The binder, an antibody Fv, covered a mostly β-strand surface of a DUF3006 domain-containing protein from the Bacteroidota/Chlorobiota group, where exposed valines and leucines lay among polar and charged residues. All structures and binding outcomes here were computed, and none was measured.

Target sequence: MRLTDMEIGETYVATRSFHDDNGTLVLVGDHFTLEKIAPSGGTFAMAFEEETLYLDEERQSEIVEHVDRFLRLA

Starting design: VH: EVQLVQSGAEVKKPGSSVKVSCKASGYTFKYDVVSWVRQAPGQGLEWMGEIITYFGIAYYAQKFQGRVTITADESTSTAYMELSSLRSEDTAVYYCARLRGNLHAFMYWGQGTLVTVSS VL: NFMLTQPHSVSESPGKTVTISCTRSSGSIISLYVQWYQQRPGSAPTTVIYRDSNRPSGVPDRFSGSIDSSSNSASLTISGLKTEDEADYYCQSFDLSAEEPVFGGGTKLTVL

Modelled complex:
Amino acid sequence: MRLTDMEIGETYVATRSFHDDNGTLVLVGDHFTLEKIAPSGGTFAMAFEEETLYLDEERQSEIVEHVDRFLRLA
Amino acid sequence: EVQLVQSGAEVKKPGSSVKVSCKASGYTFKYDVVSWVRQAPGQGLEWMGEIITYFGIAYYAQKFQGRVTITADESTSTAYMELSSLRSEDTAVYYCARLRGNLHAFMYWGQGTLVTVSS
Amino acid sequence: NFMLTQPHSVSESPGKTVTISCTRSSGSIISLYVQWYQQRPGSAPTTVIYRDSNRPSGVPDRFSGSIDSSSNSASLTISGLKTEDEADYYCQSFDLSAEEPVFGGGTKLTVL
């Protein structure tokens, strides 16, 4: 499941811990309600109600291409 | 507020197993994580593992892999920790603690369950 | 993997200020949030600081948390010490590579 397949308005729960491209920490059990996906060059700004995560297509390629391994739809 | 109530104290023989329960009540966000932390007499806090109760996905500290099993029953809001092959050094107070989502802190703690392992 | 090192004990008089340190052995202290827990004798821990410097509701403002990147440490500062502050104090952070929380060894605070 690619990052862009995530559903606006839905809540996702982290099942793996990671940092975003800016060093923002995500821990197992953190929850995020998706408001907007904003691509800019090779980076996605994932706007959630809780915070915005920045994921680069190269540096976070596993998350971008396989988001279901990290964030699970509630 | 969330309250965590644990099962009562237990006395066990070496080589046996113990299963401690942790029942949540109050406001519970179903994606929260229940962790298990133990404290040997006069010693510090030692994390054992955790579970995302809604998904039933458990994570274990490397030290306890193979001996600890953490489960949850969402219908009763109860988490369980089972420790097998008990030794005298497993004598400790066992706490459940709830990591409050995006705050990254153990904000709620059970009262603790004393497990004594003696011959 | 890293360790969080705390002094074994500290003591100070009522009304004074004490600072408890929490030093990270490898990697930067600023990379992950630090929590502080108070544990009175015979009781479960309670959170006094989360995410470096935030106080939960009900925790007095005389409790404060800080980060010092130059010494690679976090600090819990308790001003206006009261006898009820006599407790064990633990810092805690996360080891992202191990996907585990890490606790400091604990500090016994005595209020004389």

Numbering runs sequentially along each chain. Binder residues always carry VH or VL, and unlabelled residues belong to the target. At the start, CDR-H2 lay over Val13, Thr15 and Val28, CDR-H3 met Asp30 and His31, and CDR-L3 reached Leu25 and Leu27. Each variant was compared with the parent sequence, the best design up to that point.

## VH E50I + VH F55E

Under VH E50I + VH F55E, predicted affinity fell sharply. VH Glu50 had only grazed Val28, whereas VH Phe55 had rested against Val13, Arg72 and Ala74. The variant had no reliable pose. Replacing the ring with a carboxylate plausibly cost nonpolar packing, though either mutation could have contributed.

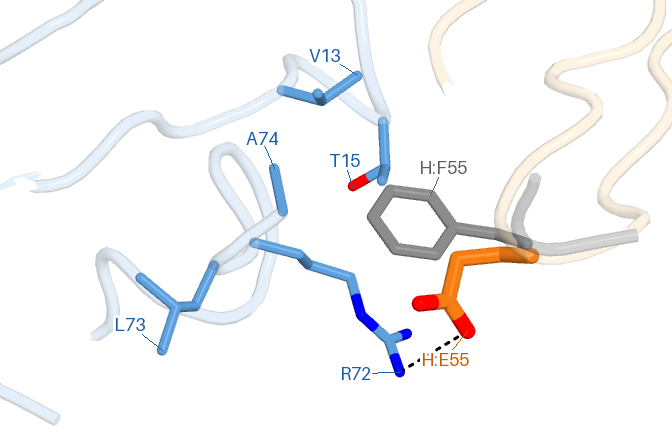
VH F55E near target Val13, Arg72 and Ala74, with the old side chain gray, the new one orange and target residues blue. The close-ups each come from a single predicted structure, whose polar contacts are dashed; the text goes by what most predictions agree on, which may be fewer bonds.

## VL E99R

Per the model, VL E99R probably impaired recognition of the target. VL Glu99 had formed a salt bridge with Arg16. No dependable pose emerged, but reversing the charge presumably turned attraction into repulsion.

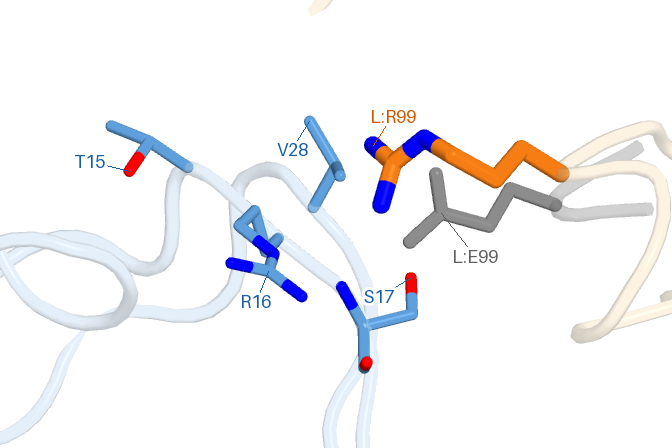
VL E99R beside target Thr15, Arg16 and Ser17.

## VH I52N + VL L96N

The VH I52N + VL L96N variant was predicted to bind far less tightly than the parent sequence. VH Ile52 had touched Thr15 and Val28, and VL Leu96 had nestled among Ser17, Phe18, His19 and Leu25. The variant could not be placed with confidence. Polar amides, which are costly to strip of water, may have suited these sites poorly.

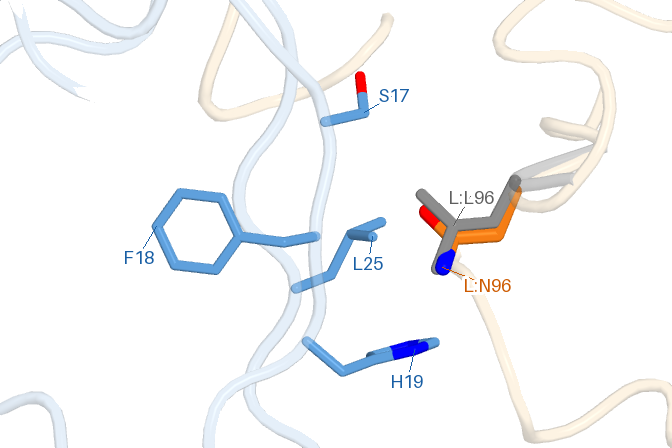
VL L96N, overlaid on the parent's pose, near target Ser17, Phe18, His19 and Leu25.

## VH Y31F + VH F55T

VH Y31F + VH F55T was expected to render the binder much less potent. VH Tyr31 and VH Phe55 had both contacted Val13 and Ala74, and the new binding geometry was uncertain. Losing a whole ring seemed a likelier cause than losing a hydroxyl, although the two were not separated.

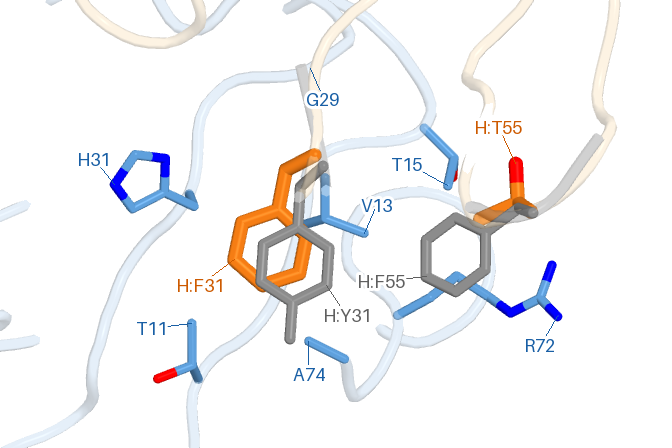
VH Y31F + VH F55T around target Val13, His31, Arg72 and Ala74.

## VL F94Y

With VL F94Y, computed affinity went up, and the mutation was carried forward. Both rings lay against Leu27, so the contacts did not explain the gain. Tyrosine keeps the aromatic surface while adding a hydroxyl, which may have suited partly polar surroundings.

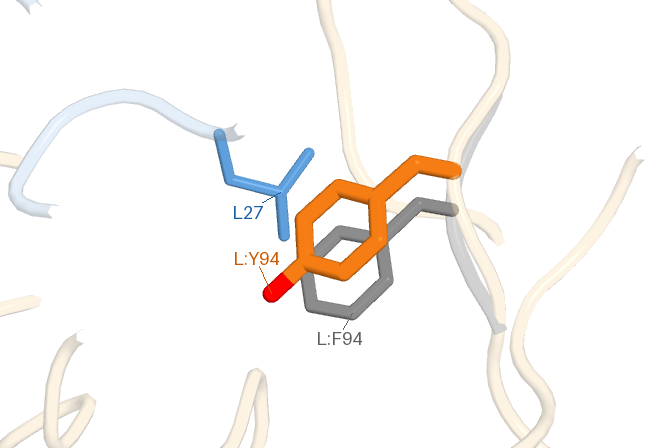
VL F94Y beside target Leu27.

## VH F29Y + VH Y31T

In the model, VH F29Y + VH Y31T probably left recognition intact, and the parent sequence was retained. VH Tyr29 lost the phenylalanine's contact with His31, while VH Thr31 kept Val13 but gave up Ala74. Those lost contacts appeared dispensable, which pointed further toward VH F55T as the cause of the earlier drop.

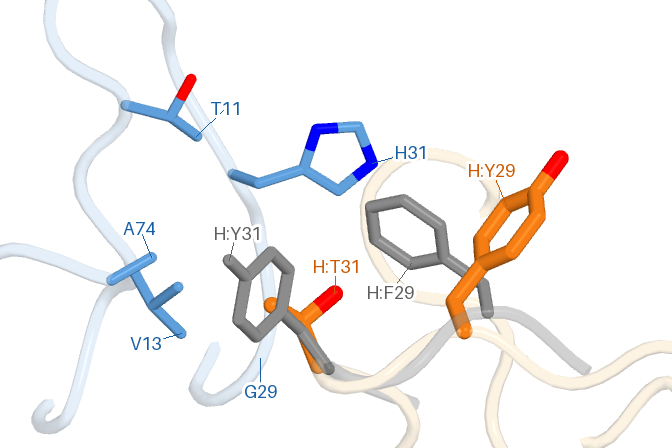
VH F29Y + VH Y31T near target Val13, His31 and Ala74.

## VL R51A

The VL R51A variant was modelled as binding less tightly. Alanine removed a salt bridge to Glu51, and VH contacts with Thr15, Val28 and Asp30 also disappeared. VL Leu32 picked up Leu25, but that apparently could not compensate. The charge pair may have helped position the whole Fv.

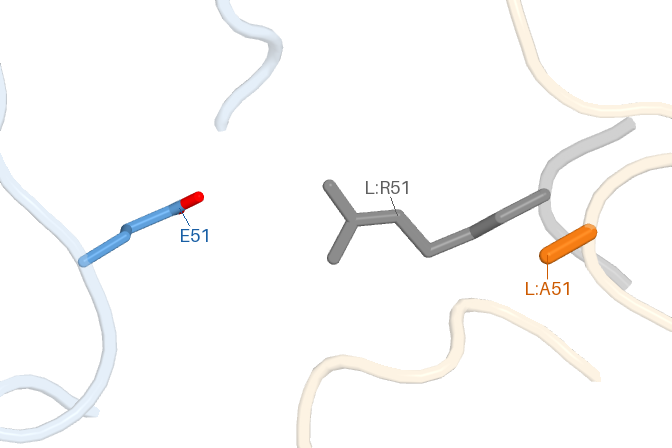
VL R51A opposite target Glu51.

## VH I52F + VL S31M

VH I52F + VL S31M was predicted to leave the binder about equally potent, and was not adopted. VH Phe52 added Val13 and Gly29 to the existing Thr15 and Val28 contacts. VL Met31 kept the backbone hydrogen bond to His19 and also leaned against that residue. Broader contact thus brought no evident benefit.

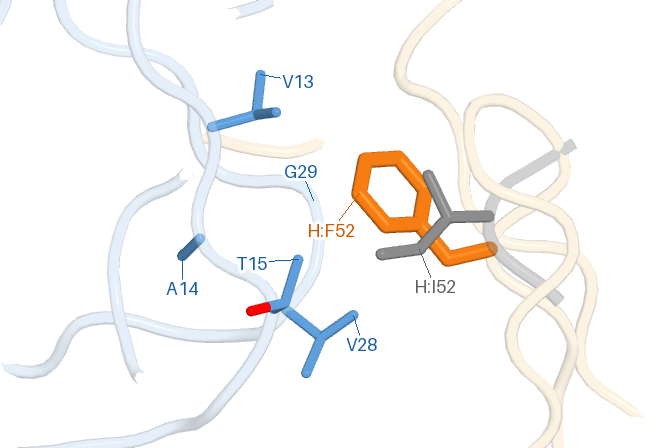
VH I52F among target Val13, Thr15, Val28 and Gly29.

## VH Y59M + VH G101K

Under VH Y59M + VH G101K, predicted affinity dropped steeply, and no trustworthy pose remained. VH Tyr59 had touched Val28 and hydrogen-bonded to the Thr15 backbone, a bond that methionine's side chain cannot donate. VH Gly101 had skimmed Gly29 and Asp30, where lysine may have lacked room. Either change could have been responsible.

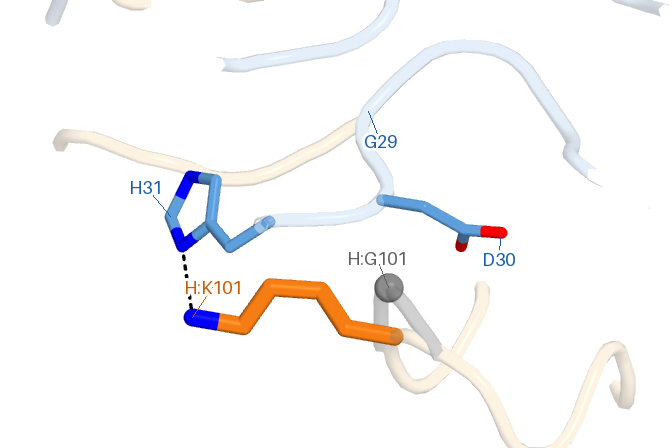
VH G101K near target Gly29, Asp30 and His31.

## VH G101P

According to the model, VH G101P probably weakened recognition. Proline gained contact with His31, but VH Phe29 lost its packing there, VH Asn102 lost a hydrogen bond to the same residue, and VH Val33 left Val28. The rigid ring may have disturbed how the neighbouring loops sat.

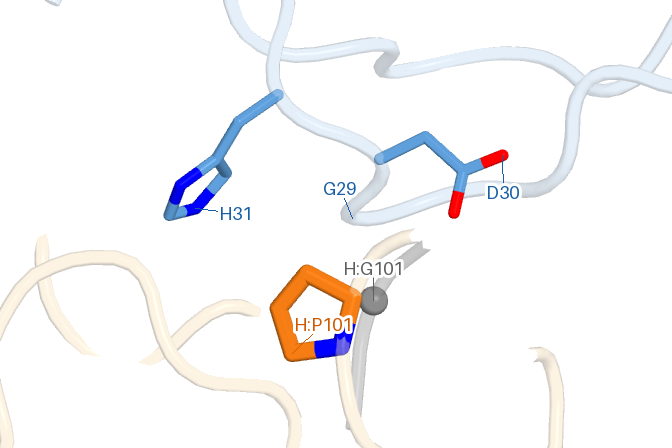
VH G101P beside target Gly29, Asp30 and His31.

## VL L32S

The VL L32S variant was predicted to bind more tightly and became the parent sequence. The leucine had made no steady contact in the preceding parent, while serine just brushed Leu25. VL Tyr94 replaced VL Tyr33 against Leu25, and VH Tyr59 gained packing with Thr15. Removing idle bulk may have let other residues settle better.

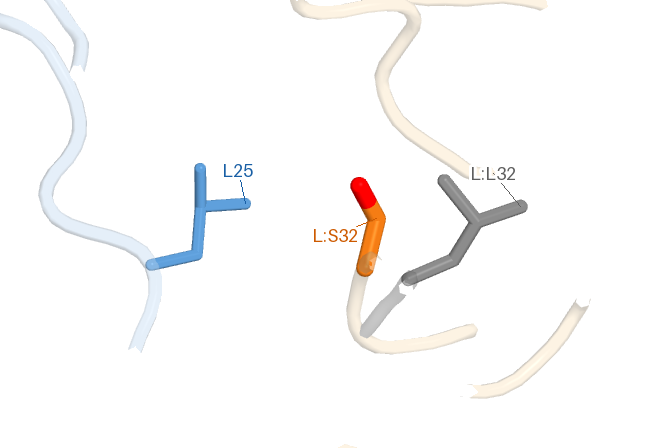
VL L32S next to target Leu25.

## VH V33Y

VH V33Y was expected to make the binder far less potent. Valine had simply touched Val28, whereas tyrosine also reached Gly29 and hydrogen-bonded to Val28 and Asp30. However, VH Tyr59 lost its hold on both Thr15 and Val28. The larger ring seemingly displaced interactions worth more than those it made.

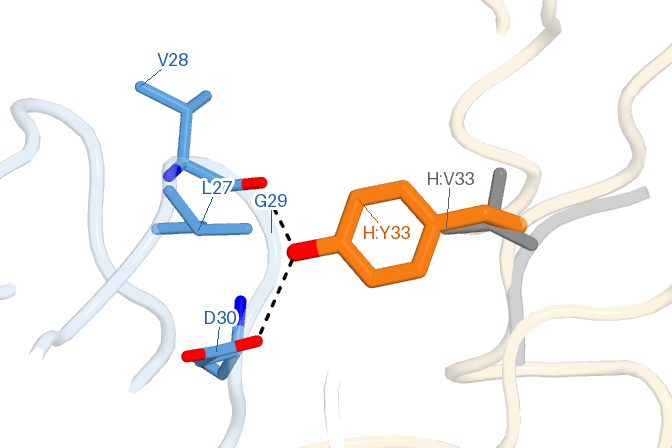
VH V33Y near target Val28, Gly29 and Asp30, with the old binder overlaid on the new pose.

## VH I52L + VH Y54I

With VH I52L + VH Y54I, computed affinity rose, and both mutations were kept. VH Leu52 retained Thr15 and Val28 and added Val13. VH Ile54 reached Ala74, whereas the parent's tyrosine had lacked a stable partner. VH Ile57 also took over packing against Thr15 from VH Tyr59. Aliphatic side chains plausibly fitted this patch better, but neither mutation was tested alone.

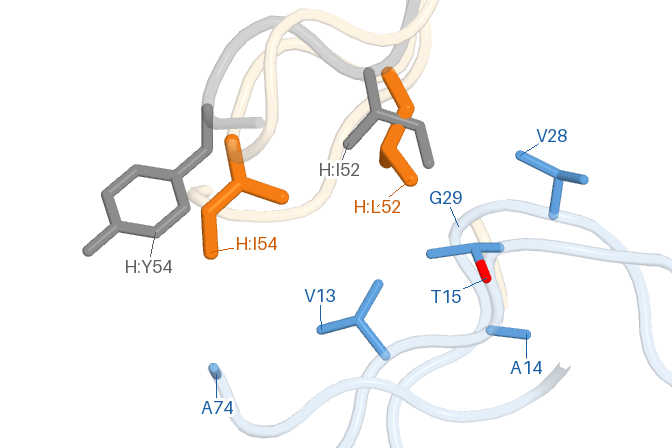
VH I52L + VH Y54I over target Val13, Thr15, Val28 and Ala74.

## VH G101P on the updated parent

Per the model, VH G101P probably impaired recognition in this background too. Proline only skimmed Gly29, Asp30 and His31. VH Val33 again left Val28, VH Tyr31 left Thr11, and VH Asn102 lost packing against His31. The repeat suggested that this position needed glycine's small size or backbone freedom.

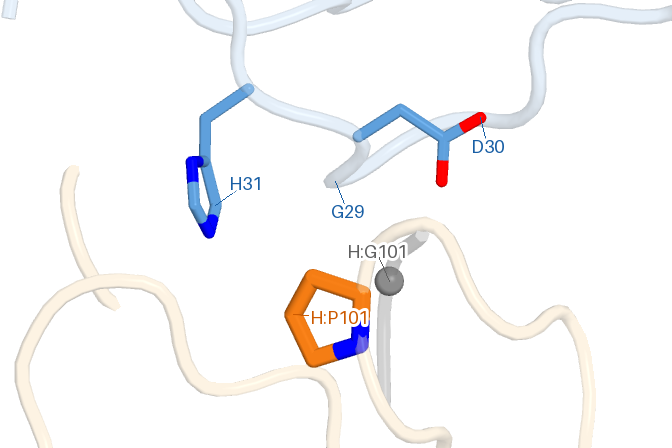
VH G101P facing target Gly29, Asp30 and His31.

## VH F55Y

The VH F55Y variant was computed to bind less tightly. Tyrosine kept Val13, Thr15 and Arg72 and hydrogen-bonded to the Leu73 backbone, but both it and VH Ile54 lost Ala74. The new bond apparently did not repay the lost packing and the cost of desolvating a hydroxyl.

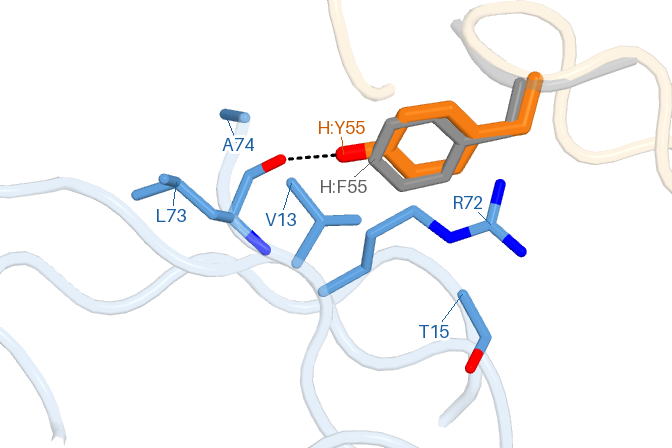
VH F55Y near target Val13, Arg72, Leu73 and Ala74.

## VL S31G

VL S31G was expected to leave binding potency about the same, so the parent sequence stood. Glycine preserved the hydrogen bond to His19, as methionine had. That bond used the binder's backbone, which probably explained the tolerance for different side chains.

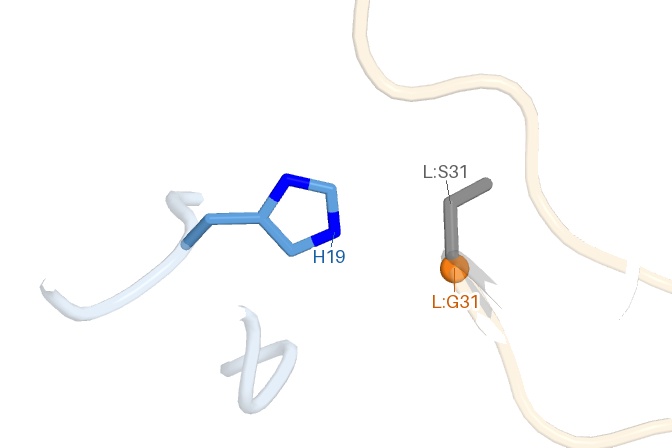
VL S31G beside target His19.

## VH V33I + VH F55Y

Under VH V33I + VH F55Y, predicted affinity went down. VH Ile33 kept Val28 and added Gly29. VH Tyr55 hydrogen-bonded to the Arg72 and Leu73 backbones but again lost Ala74. VH F55Y had been unfavourable alone, so the result showed only that isoleucine did not rescue it.

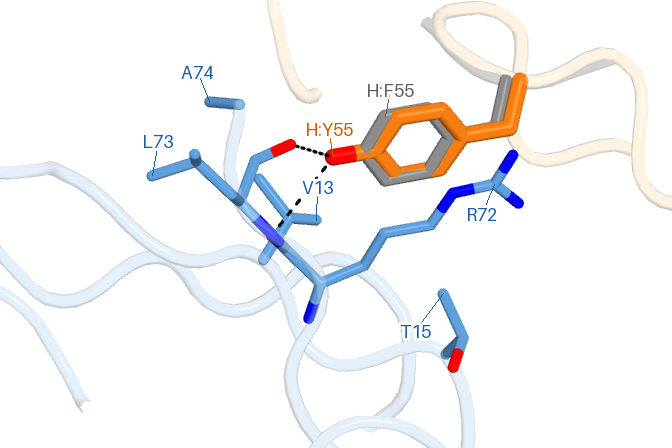
VH F55Y among target Val13, Thr15, Arg72, Leu73 and Ala74.

## VH N102K + VL L96H

In the model, VH N102K + VL L96H probably impaired recognition severely. VH Asn102 had packed against and hydrogen-bonded to both Asp30 and His31. Lysine kept only the bond to the His31 backbone and reached Glu50. VL His96 gained a hydrogen bond to Ser17 but lost the leucine's contacts with Phe18 and Leu25. Both losses plausibly mattered, in unknown proportions.

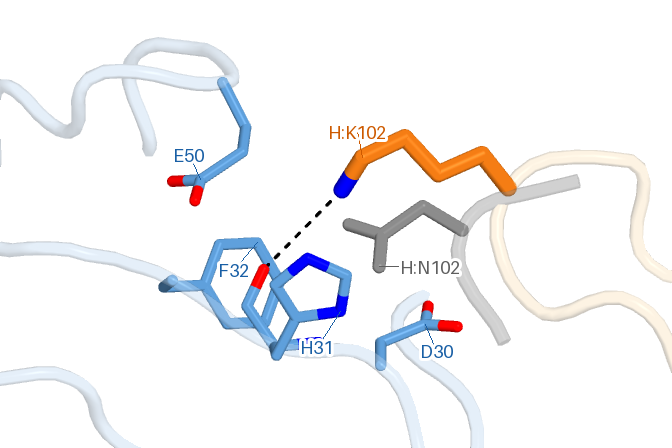
VH N102K near target Asp30, His31, Phe32 and Glu50.

## What the predictions favoured

The best design combined VH I52L + VH Y54I + VL L32S + VL F94Y and was predicted to bind far better than the start, with a confidently modelled interface.

Final design: VH: EVQLVQSGAEVKKPGSSVKVSCKASGYTFKYDVVSWVRQAPGQGLEWMGEILTIFGIAYYAQKFQGRVTITADESTSTAYMELSSLRSEDTAVYYCARLRGNLHAFMYWGQGTLVTVSS VL: NFMLTQPHSVSESPGKTVTISCTRSSGSIISSYVQWYQQRPGSAPTTVIYRDSNRPSGVPDRFSGSIDSSSNSASLTISGLKTEDEADYYCQSYDLSAEEPVFGGGTKLTVL

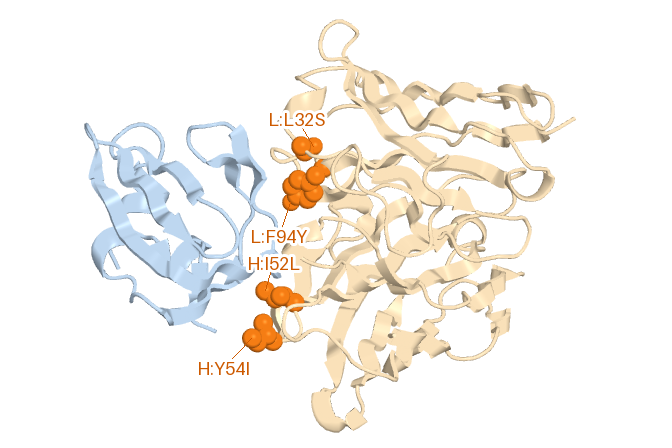
The final complex, with the target pale blue, the binder pale orange and side chains that differ from the start as orange spheres.

Over Val13, Thr15, Val28 and Ala74, the predictions favoured nonpolar side chains of fitting size: VH Leu52, VH Ile54, VH Phe55 and a compact VH Val33, with VH Tyr59 bonding to the Thr15 backbone. Around Leu25 and Leu27, they favoured VL Leu96, a small VL Ser32, and VL Tyr94, which also hydrogen-bonded to Ser17 in the final model.

At Asp30 and His31, the preferred arrangement was a flexible VH Gly101 beside the short amide of VH Asn102, with the untested VH His104 also bonding to Asp30. Charge preferences were positive at VL Arg51, opposite Glu51, and negative over positive at VL Glu99, although its initial bridge to Arg16 was not among the final contacts.

The predictions argued against tyrosine in place of VH Val33 or VH Phe55, proline in place of VH Gly101 and, on evidence from paired mutations only, polar replacements for the central hydrophobic residues. Preserving close packing was generally favoured over adding hydrogen bonds at its expense.